# Substitutions in a nanobody designed against a DUF35 domain-containing protein

Target, a DUF35 domain-containing protein: MSKKTAFGPPLNPRGRRLEAQELEKIPHIRAKVPAKYAWAAGTAMSRFLEELKNGKIIGRTCARCNRVLVPPRMFCERCFQPTTEWVYLPGTGVVETFSISYIDTNANRIKEPILVGTVAFDGAPPHCGIMHYFGEVKPEELKIGMPVEPVWKPAEERVGSVLDIKYFRPRKK

Starting nanobody, numbered sequentially along the chain: QLQLVESGGGLVQAGGSMRLSCAASRNVRYMTLGWHRQAPGKQRELVAKILTDDPDYADSVKGRFTISRDNTKNTVYLQMNSLKVEDTAVYYCAAGFGTREFSYWGQGTQVTVSS

A model of the two together, with the target as the first chain:
């Protein structure tokens, strides 16, 4: 007999792993949820995506903080005030973070690694940028702080997506 | 509102050196900072600008002038070496965001280079 407390016996339910064949025998309903989603991007993100079509990086200014928000937002998260003006940035930046993966999103090993990370845009504060692929660089050469520049799709192939940039590559000063 | 105040101008002999300073009243860390000049009878021209740590210079001053910034003091500097008479102008400090034209301007400081 287990010890009793003021609230009855201690909770120690016996459980075991079910084998796949046992799981098939338990009455159940299988449902595959066929869900695809789209949502309105809002004013700022919509303009950001449109300007990617034009091969440009656009942001919004906060006059109170004297900084540029990229990706743009209609309000400043620090001041809780509307942002003020649209400004273009050069589109160059630095590697802020990165990872090198020899495993794809389906958990398959791959020969050519995926080089992905964040780019902090020049003219914006740290942690203001986008996540993207790196290219034209060997994995062992990729470094935090490395100057990079975007490599764009041809204008006729752009659709207003972050993938209108193919990848960021090392930039010579 | 951002205010810019230049200092360091004056009279200098040709071949000499001079350092201009521009103090900003607010944080300018993420702004493009620059210097323009206007000589008598001429249009205002860009001398130098700096976004982050990457300076850019007009051809007429390249190798002689150096722009730098101290973000802890909200100050931009223009070190002018090997000064020529044609460098005589009113020098204006400027600030802006990104790649657009400068939005904030100082009152200017006179630099006169005598032969």
């Amino acid at each position: 007999m287990s010890k009793k407390t003021a609230f009855g016996p201690p909770l120690n339910p016996r459980g075991r792993r079910l084998e796949a064949q046992e799981l098939e025998k338990i009455p159940h309903i299988r449902a595959k949820v066929p869900a695809k989603y789209a949502w309105a991007a809002g004013t700022a993100m919509s303009r950001f995506l449109e300007e990617l079509k034009n091969g440009k990086i656009i942001g919004r200014t906060c006059a109170r903080c004297n900084r540029v928000l990229v990706p743009p937002r209609m309000f400043c998260e620090r001041c809780f005030q509307p942002t003020t003006e649209w400004v273009y940035l050069p589109g160059t930046g630095v590697v802020e973070t990165f990872s090198i993966s020899y495993i794809d999103t389906n958990a398959n090993r791959i020969k050519e690694p995926i080089l992905v990370g964040t780019v902090a845009f020049d003219g914006a504060p740290p942690h203001c940028g986008i996540m993207h692929y790196f290219g034209e660089v060997k994995p062992e050469e990729l470094k935090i702080g490395m100057p990079v520049e975007p490599v764009w799709k041809p204008a006729e192939e752009r659709v207003g997506s972050v993938l209108d940039i193919k990848y960021f590559r090392p930039r010579k000063k | 509102q951002l205010q810019l105040v230049e200092s360091g101008g004056g009279l200098v002999q040709a071949g000499g050196s001079m350092r201009l300073s521009c103090a900003a009243s607010r944080n300018v860390r993420y702004m493009t900072l620059g210097w323009h000049r206007q000589a008598p009878g001429k249009q205002r021209e860009l001398v130098a600008k700096i976004l982050t740590d990457d300076p850019d210079y007009a051809d007429s001053v390249k190798g002689r002038f150096t722009i730098s910034r101290d973000n802890t003091k909200n100050t931009v500097y223009l070190q002018m070496n090997s000064l020529k008479v044609e460098d005589t102008a009113v020098y204006y400090c400027a600030a802006g965001f990104g790649t657009r034209e400068f939005s904030y301007w100082g009152q200017g400081t006179q630099v006169t280079v005598s032969s």

All structures and changes in binding were computed, not measured.

## 1. Y30N+L51N

Y30N+L51N was predicted to be unfavorable for binding. In the starting binder, Y30 of CDR1 lay against target R67, A124, P125 and P126, and L51 of CDR2 against target P90, D122 and G123. The candidate could not be placed reliably on the target. The polar asparagines may have offered too little nonpolar surface, although their separate effects were unresolved. The starting sequence remained the working design.

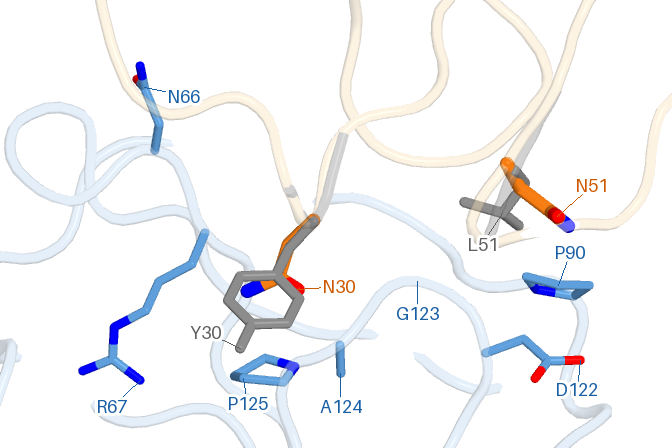
Y30N+L51N overlaid on the earlier pose, with old side chains gray, new ones orange and target residues, including R67, P90 and P125, blue. Dashes in these pictures mark polar contacts in a single prediction; the discussion ignores those that don't recur across predictions.

## 2. R29E+F97P

Against the working design, R29E+F97P lost on predicted binding. Binder R29 in CDR1 had no consistent target contact, whereas F97 in CDR3 rested against target T61, N66, R67, V68 and V87. No dependable bound structure emerged. Trading the aromatic ring for a backbone-constraining proline was a plausible cause, but the charge reversal could also have contributed.

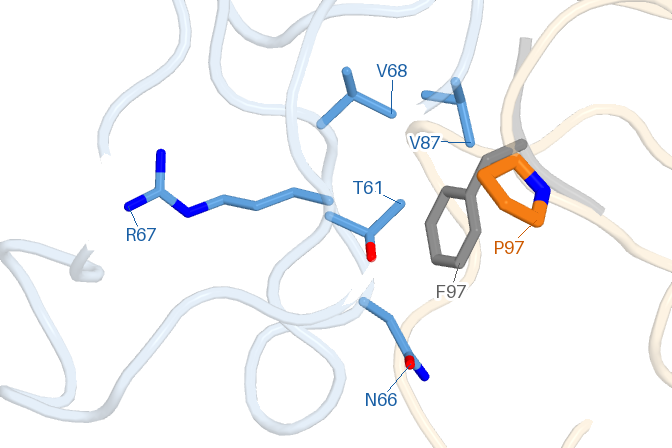
F97P overlaid on the earlier pose, beside target T61, N66, R67, V68 and V87.

## 3. F97H

For F97H, the model indicated greatly improved binding. Histidine kept the phenylalanine's packing partners and added a hydrogen bond to target N66, while binder Y30 lost contact with target R67. A flat ring bearing polar nitrogens probably suited this patch, where valines adjoin threonine and asparagine. The candidate became the working design.

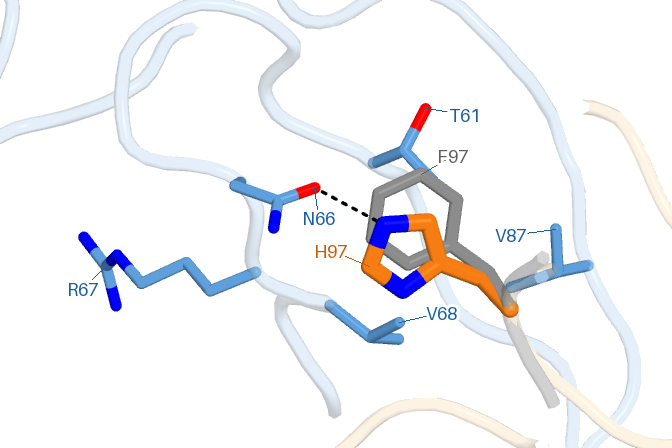
F97H among target T61, N66, R67, V68 and V87.

## 4. Y30E

According to the prediction, Y30E made the binder worse at holding the target. Glutamate still touched target A124 and P125 but, unlike tyrosine, did not reach P126. A flexible, charged side chain was probably a poorer cover for this nonpolar loop than an aromatic ring.

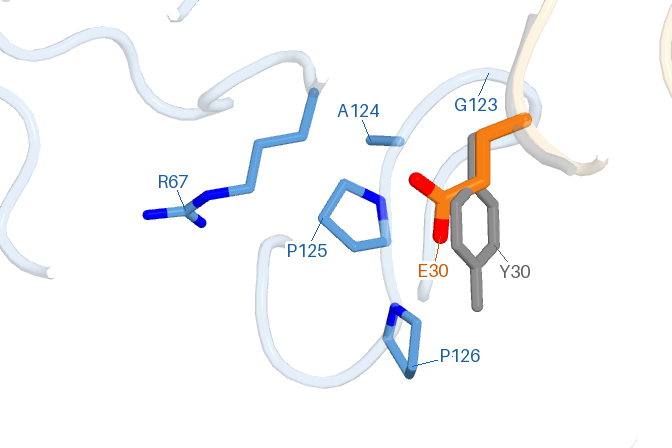
Y30E beside target R67, A124, P125 and P126.

## 5. L51R

With L51R in place, the binder was expected to bind far more weakly. Leucine had rested on target P90, D122 and G123, and the arginine candidate had no reliable placement. Although arginine could in principle pair with target D122, the result suggested that compact nonpolar packing mattered more here than complementary charge.

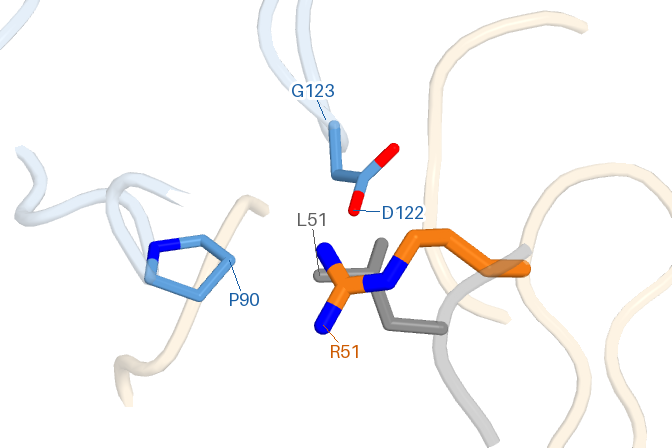
L51R near target P90, D122 and G123.

## 6. Y30S+H97V

The computed effect of Y30S+H97V was strongly unfavorable for binding. The pair removed both the tyrosine covering target A124, P125 and P126 and the histidine hydrogen-bonded to target N66. The new contacts could not be established. Both replacements were smaller and may have left gaps, but the loss could not be assigned to either alone.

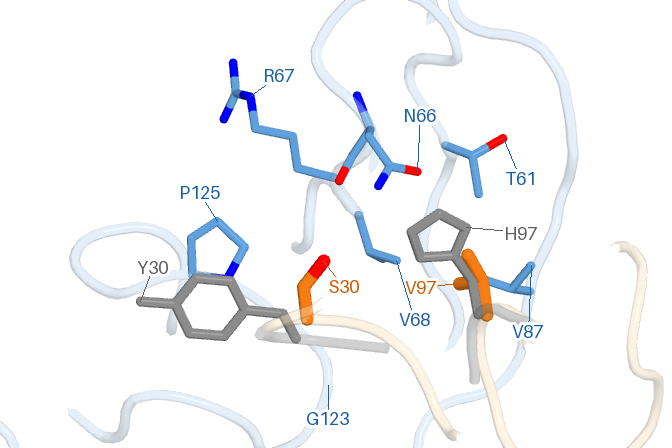
Y30S+H97V overlaid on the earlier pose, near target N66, V68, V87 and P125.

## 7. L51W+T99H

L51W+T99H fell far behind the working design in predicted binding. Binder T99 in CDR3 had hydrogen-bonded to the backbone of target Y88 and touched L89 and P90; binder L51 also met target P90. The candidate's bound arrangement was uncertain. Enlarging both side chains around the same proline may have crowded the site.

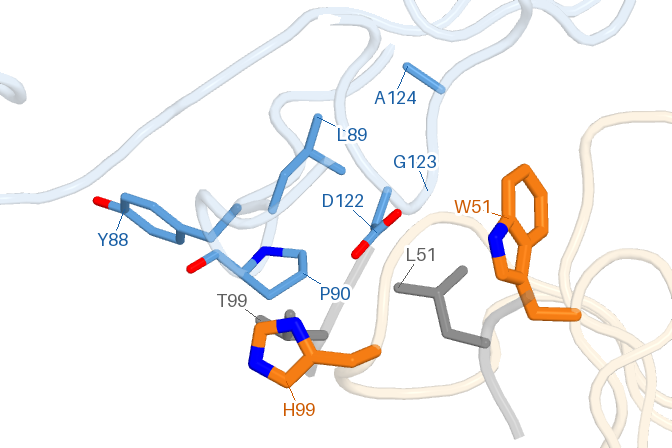
L51W+T99H around target Y88, L89, P90 and D122.

## 8. L51E+G98N

Modelling of L51E+G98N indicated severely impaired binding. Binder G98 in CDR3 had only grazed target Y88 and L89, while L51 had sat against target D122. No trustworthy complex was obtained. Glutamate may have repelled that aspartate, or asparagine may have lacked room where glycine had fitted; the candidate did not separate these possibilities.

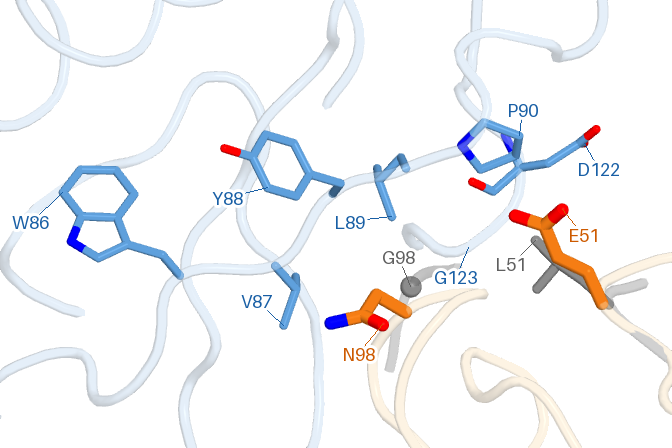
L51E+G98N overlaid on the earlier pose, near target Y88, L89, P90 and D122.

## 9. R100N

R100N was predicted to make the binder better at holding the target. Binder R100 in CDR3, originally salt-bridged to target E85, simply leaned on target Y88 in the working design. Asparagine instead hydrogen-bonded to the backbone of target W86 and Y88 and touched V87. Its short amide appeared well matched to this strand, despite the loss of contacts between binder H97 and target R67 and between binder T99 and target L89. The working design now carried F97H+R100N.

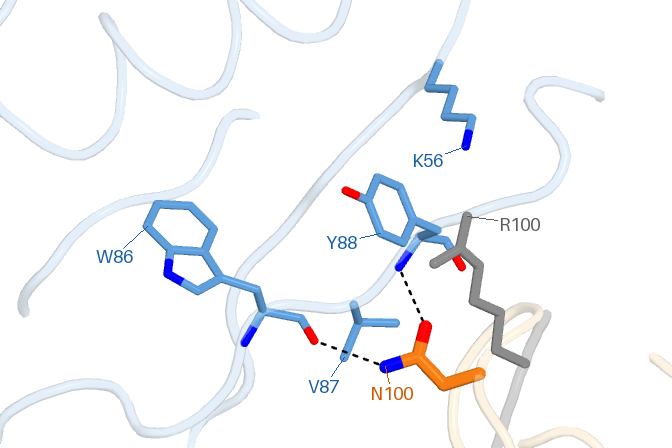
R100N with target K56, W86, V87 and Y88.

## 10. N100L

With N100L in place, modelled binding was much weaker. Leucine only brushed target Y88, and the hydrogen bonds to the W86 and Y88 backbone disappeared. Binder H97 and T99 regained contact with target R67 and L89, respectively, while binder R26 lost its hydrogen bond to the target A63 backbone. Because leucine and asparagine are similar in shape, the result pointed to the amide as the useful feature.

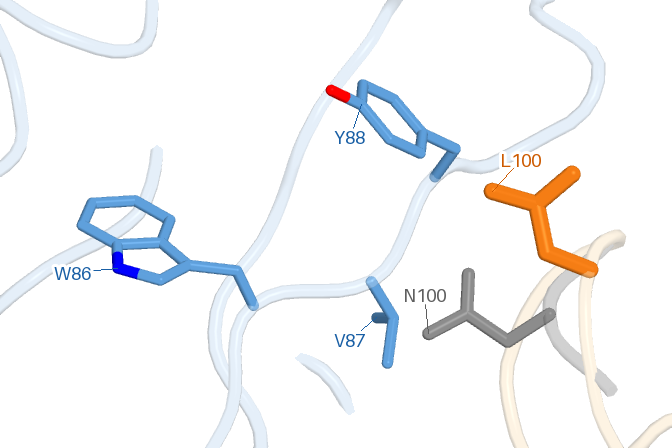
N100L alongside target W86, V87 and Y88.

## 11. Y30P

Y30P was computed to be highly unfavorable for binding. Tyrosine had covered target A124, P125 and P126, whereas the proline candidate could not be positioned with confidence. Proline lacks the reach of the aromatic ring and may also have distorted CDR1.

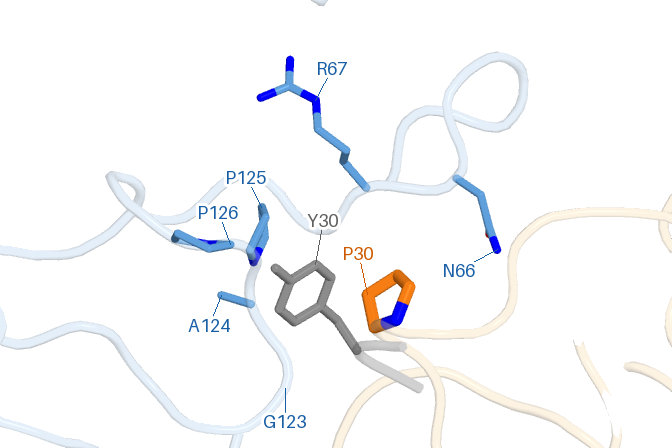
Y30P near target N66, R67, A124, P125 and P126.

## 12. T52D

Against the working design, T52D lost heavily on predicted binding. Binder T52 in CDR2 had touched target D122. The candidate's contacts were unresolved, but repulsion between the new aspartate and the target's was a reasonable explanation.

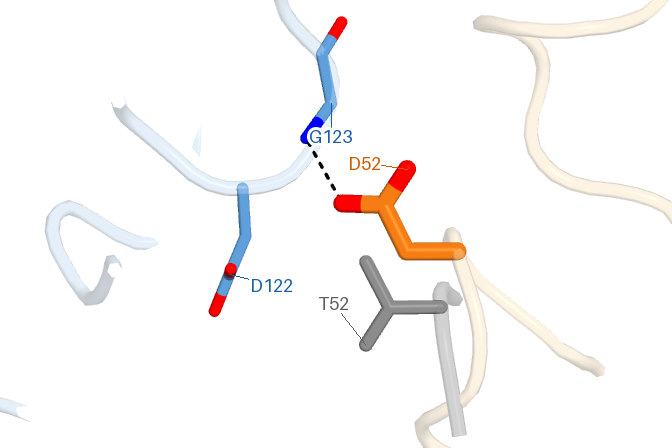
T52D beside target D122 and G123.

## 13. T99S

For T99S, the model indicated sharply impaired binding. Serine preserved the backbone-to-backbone hydrogen bond with target Y88 but lost the side-chain bond to that backbone and the packing against target P90. Binder R26 also lost its hydrogen bond to target A63. Since both side chains carry a hydroxyl, threonine's methyl group probably supplied packing and helped orient it.

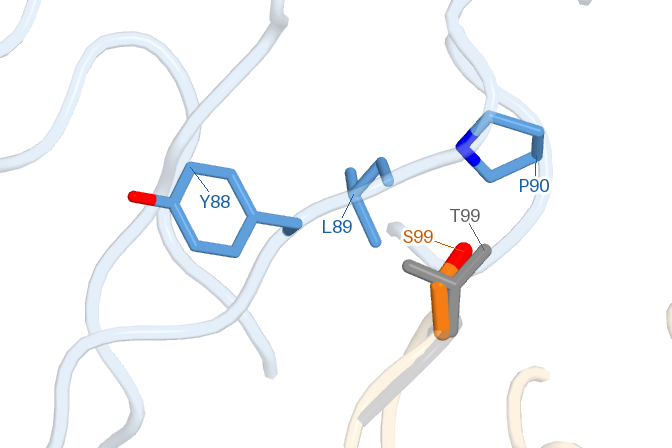
T99S next to target Y88, L89 and P90.

## 14. L51Y

According to the prediction, L51Y left the binder far worse at holding the target. Leucine's packing against target P90, D122 and G123 gave way to an uncertain placement. Tyrosine may have been too bulky. Together with L51R and the paired substitutions at this position, this suggested a need for both moderate size and nonpolar character.

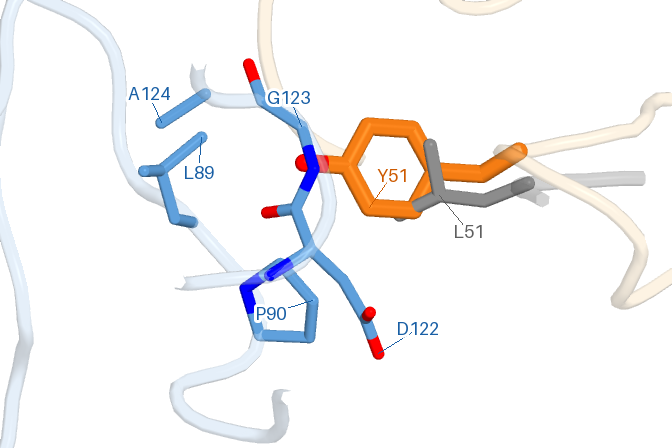
L51Y near target L89, P90, D122, G123 and A124.

## 15. H97I

With H97I in place, the binder was expected to bind much less well. Histidine had touched target T61, N66, V68 and V87 and hydrogen-bonded to N66; isoleucine yielded no dependable complex. Nonpolar character alone seemed insufficient. The position appeared to favor a flat ring, preferably a polar one, consistent with the earlier valine and proline candidates.

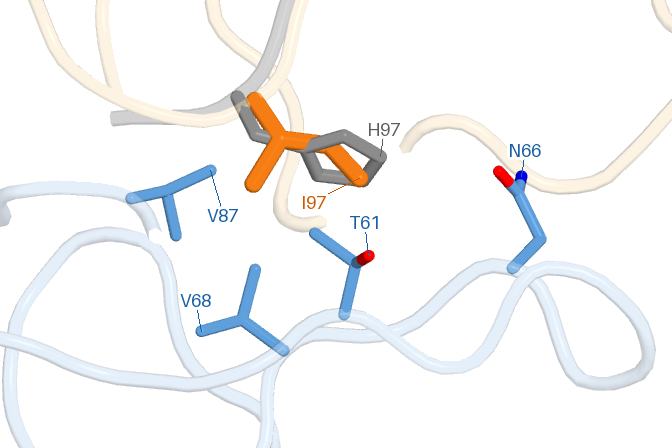
H97I among target T61, N66, V68 and V87.

## 16. P55T+G96A

The predicted effect of P55T+G96A was favorable for binding. Neither binder position, 55 in CDR2 or 96 in CDR3, contacted the target consistently before or after, so the contacts did not explain the gain. The pair might have altered loop shape or flexibility, but neither substitution could be credited alone. Both were carried forward.

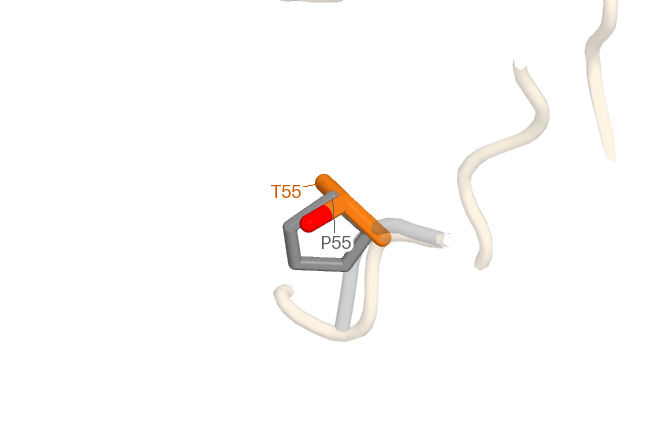
P55T, with no target residue close enough to be drawn.

## Final design and interface preferences

The best design carried P55T+G96A+F97H+R100N and was predicted to bind far better than the starting nanobody, with a confidently modelled interface.

Final sequence: QLQLVESGGGLVQAGGSMRLSCAASRNVRYMTLGWHRQAPGKQRELVAKILTDDTDYADSVKGRFTISRDNTKNTVYLQMNSLKVEDTAVYYCAAAHGTNEFSYWGQGTQVTVSS

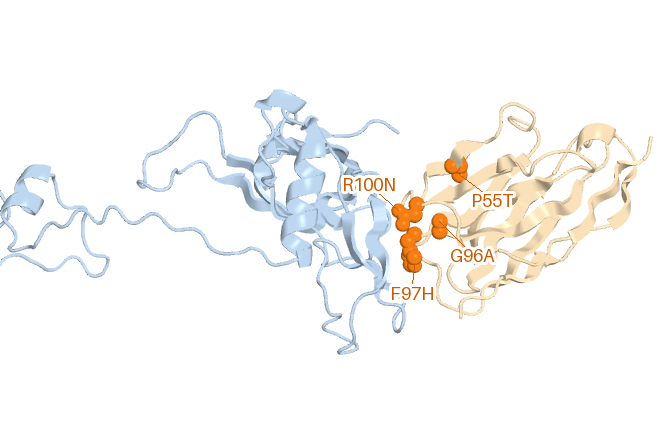
The final complex, with the target pale blue, the binder pale orange and side chains differing from the start as orange spheres.

In CDR3, the predictions favored side chains that combined close packing with hydrogen bonding: histidine at binder position 97 for target N66 and the nearby valines, threonine at 99 for the target Y88 backbone and P90, and asparagine at 100 for the target W86 and Y88 backbone. Against the target's proline-containing loops, they favored an aromatic ring at binder position 30 and leucine at 51, with uncharged threonine at 52.

Other contacts came from positions that were never varied. Binder R26 hydrogen-bonded to the backbone of target A63 and R64, and the binder N27 backbone to target N66. Binder D54 formed salt bridges with target R171 and K173, despite lying near the like-charged target D122.

The predictions argued against charge at binder positions 30 and 51, proline at 30, large rings at 51 and an acid at 52. In CDR3, they disfavored branched aliphatic residues at 97 or 100 and removal of the threonine methyl group at 99.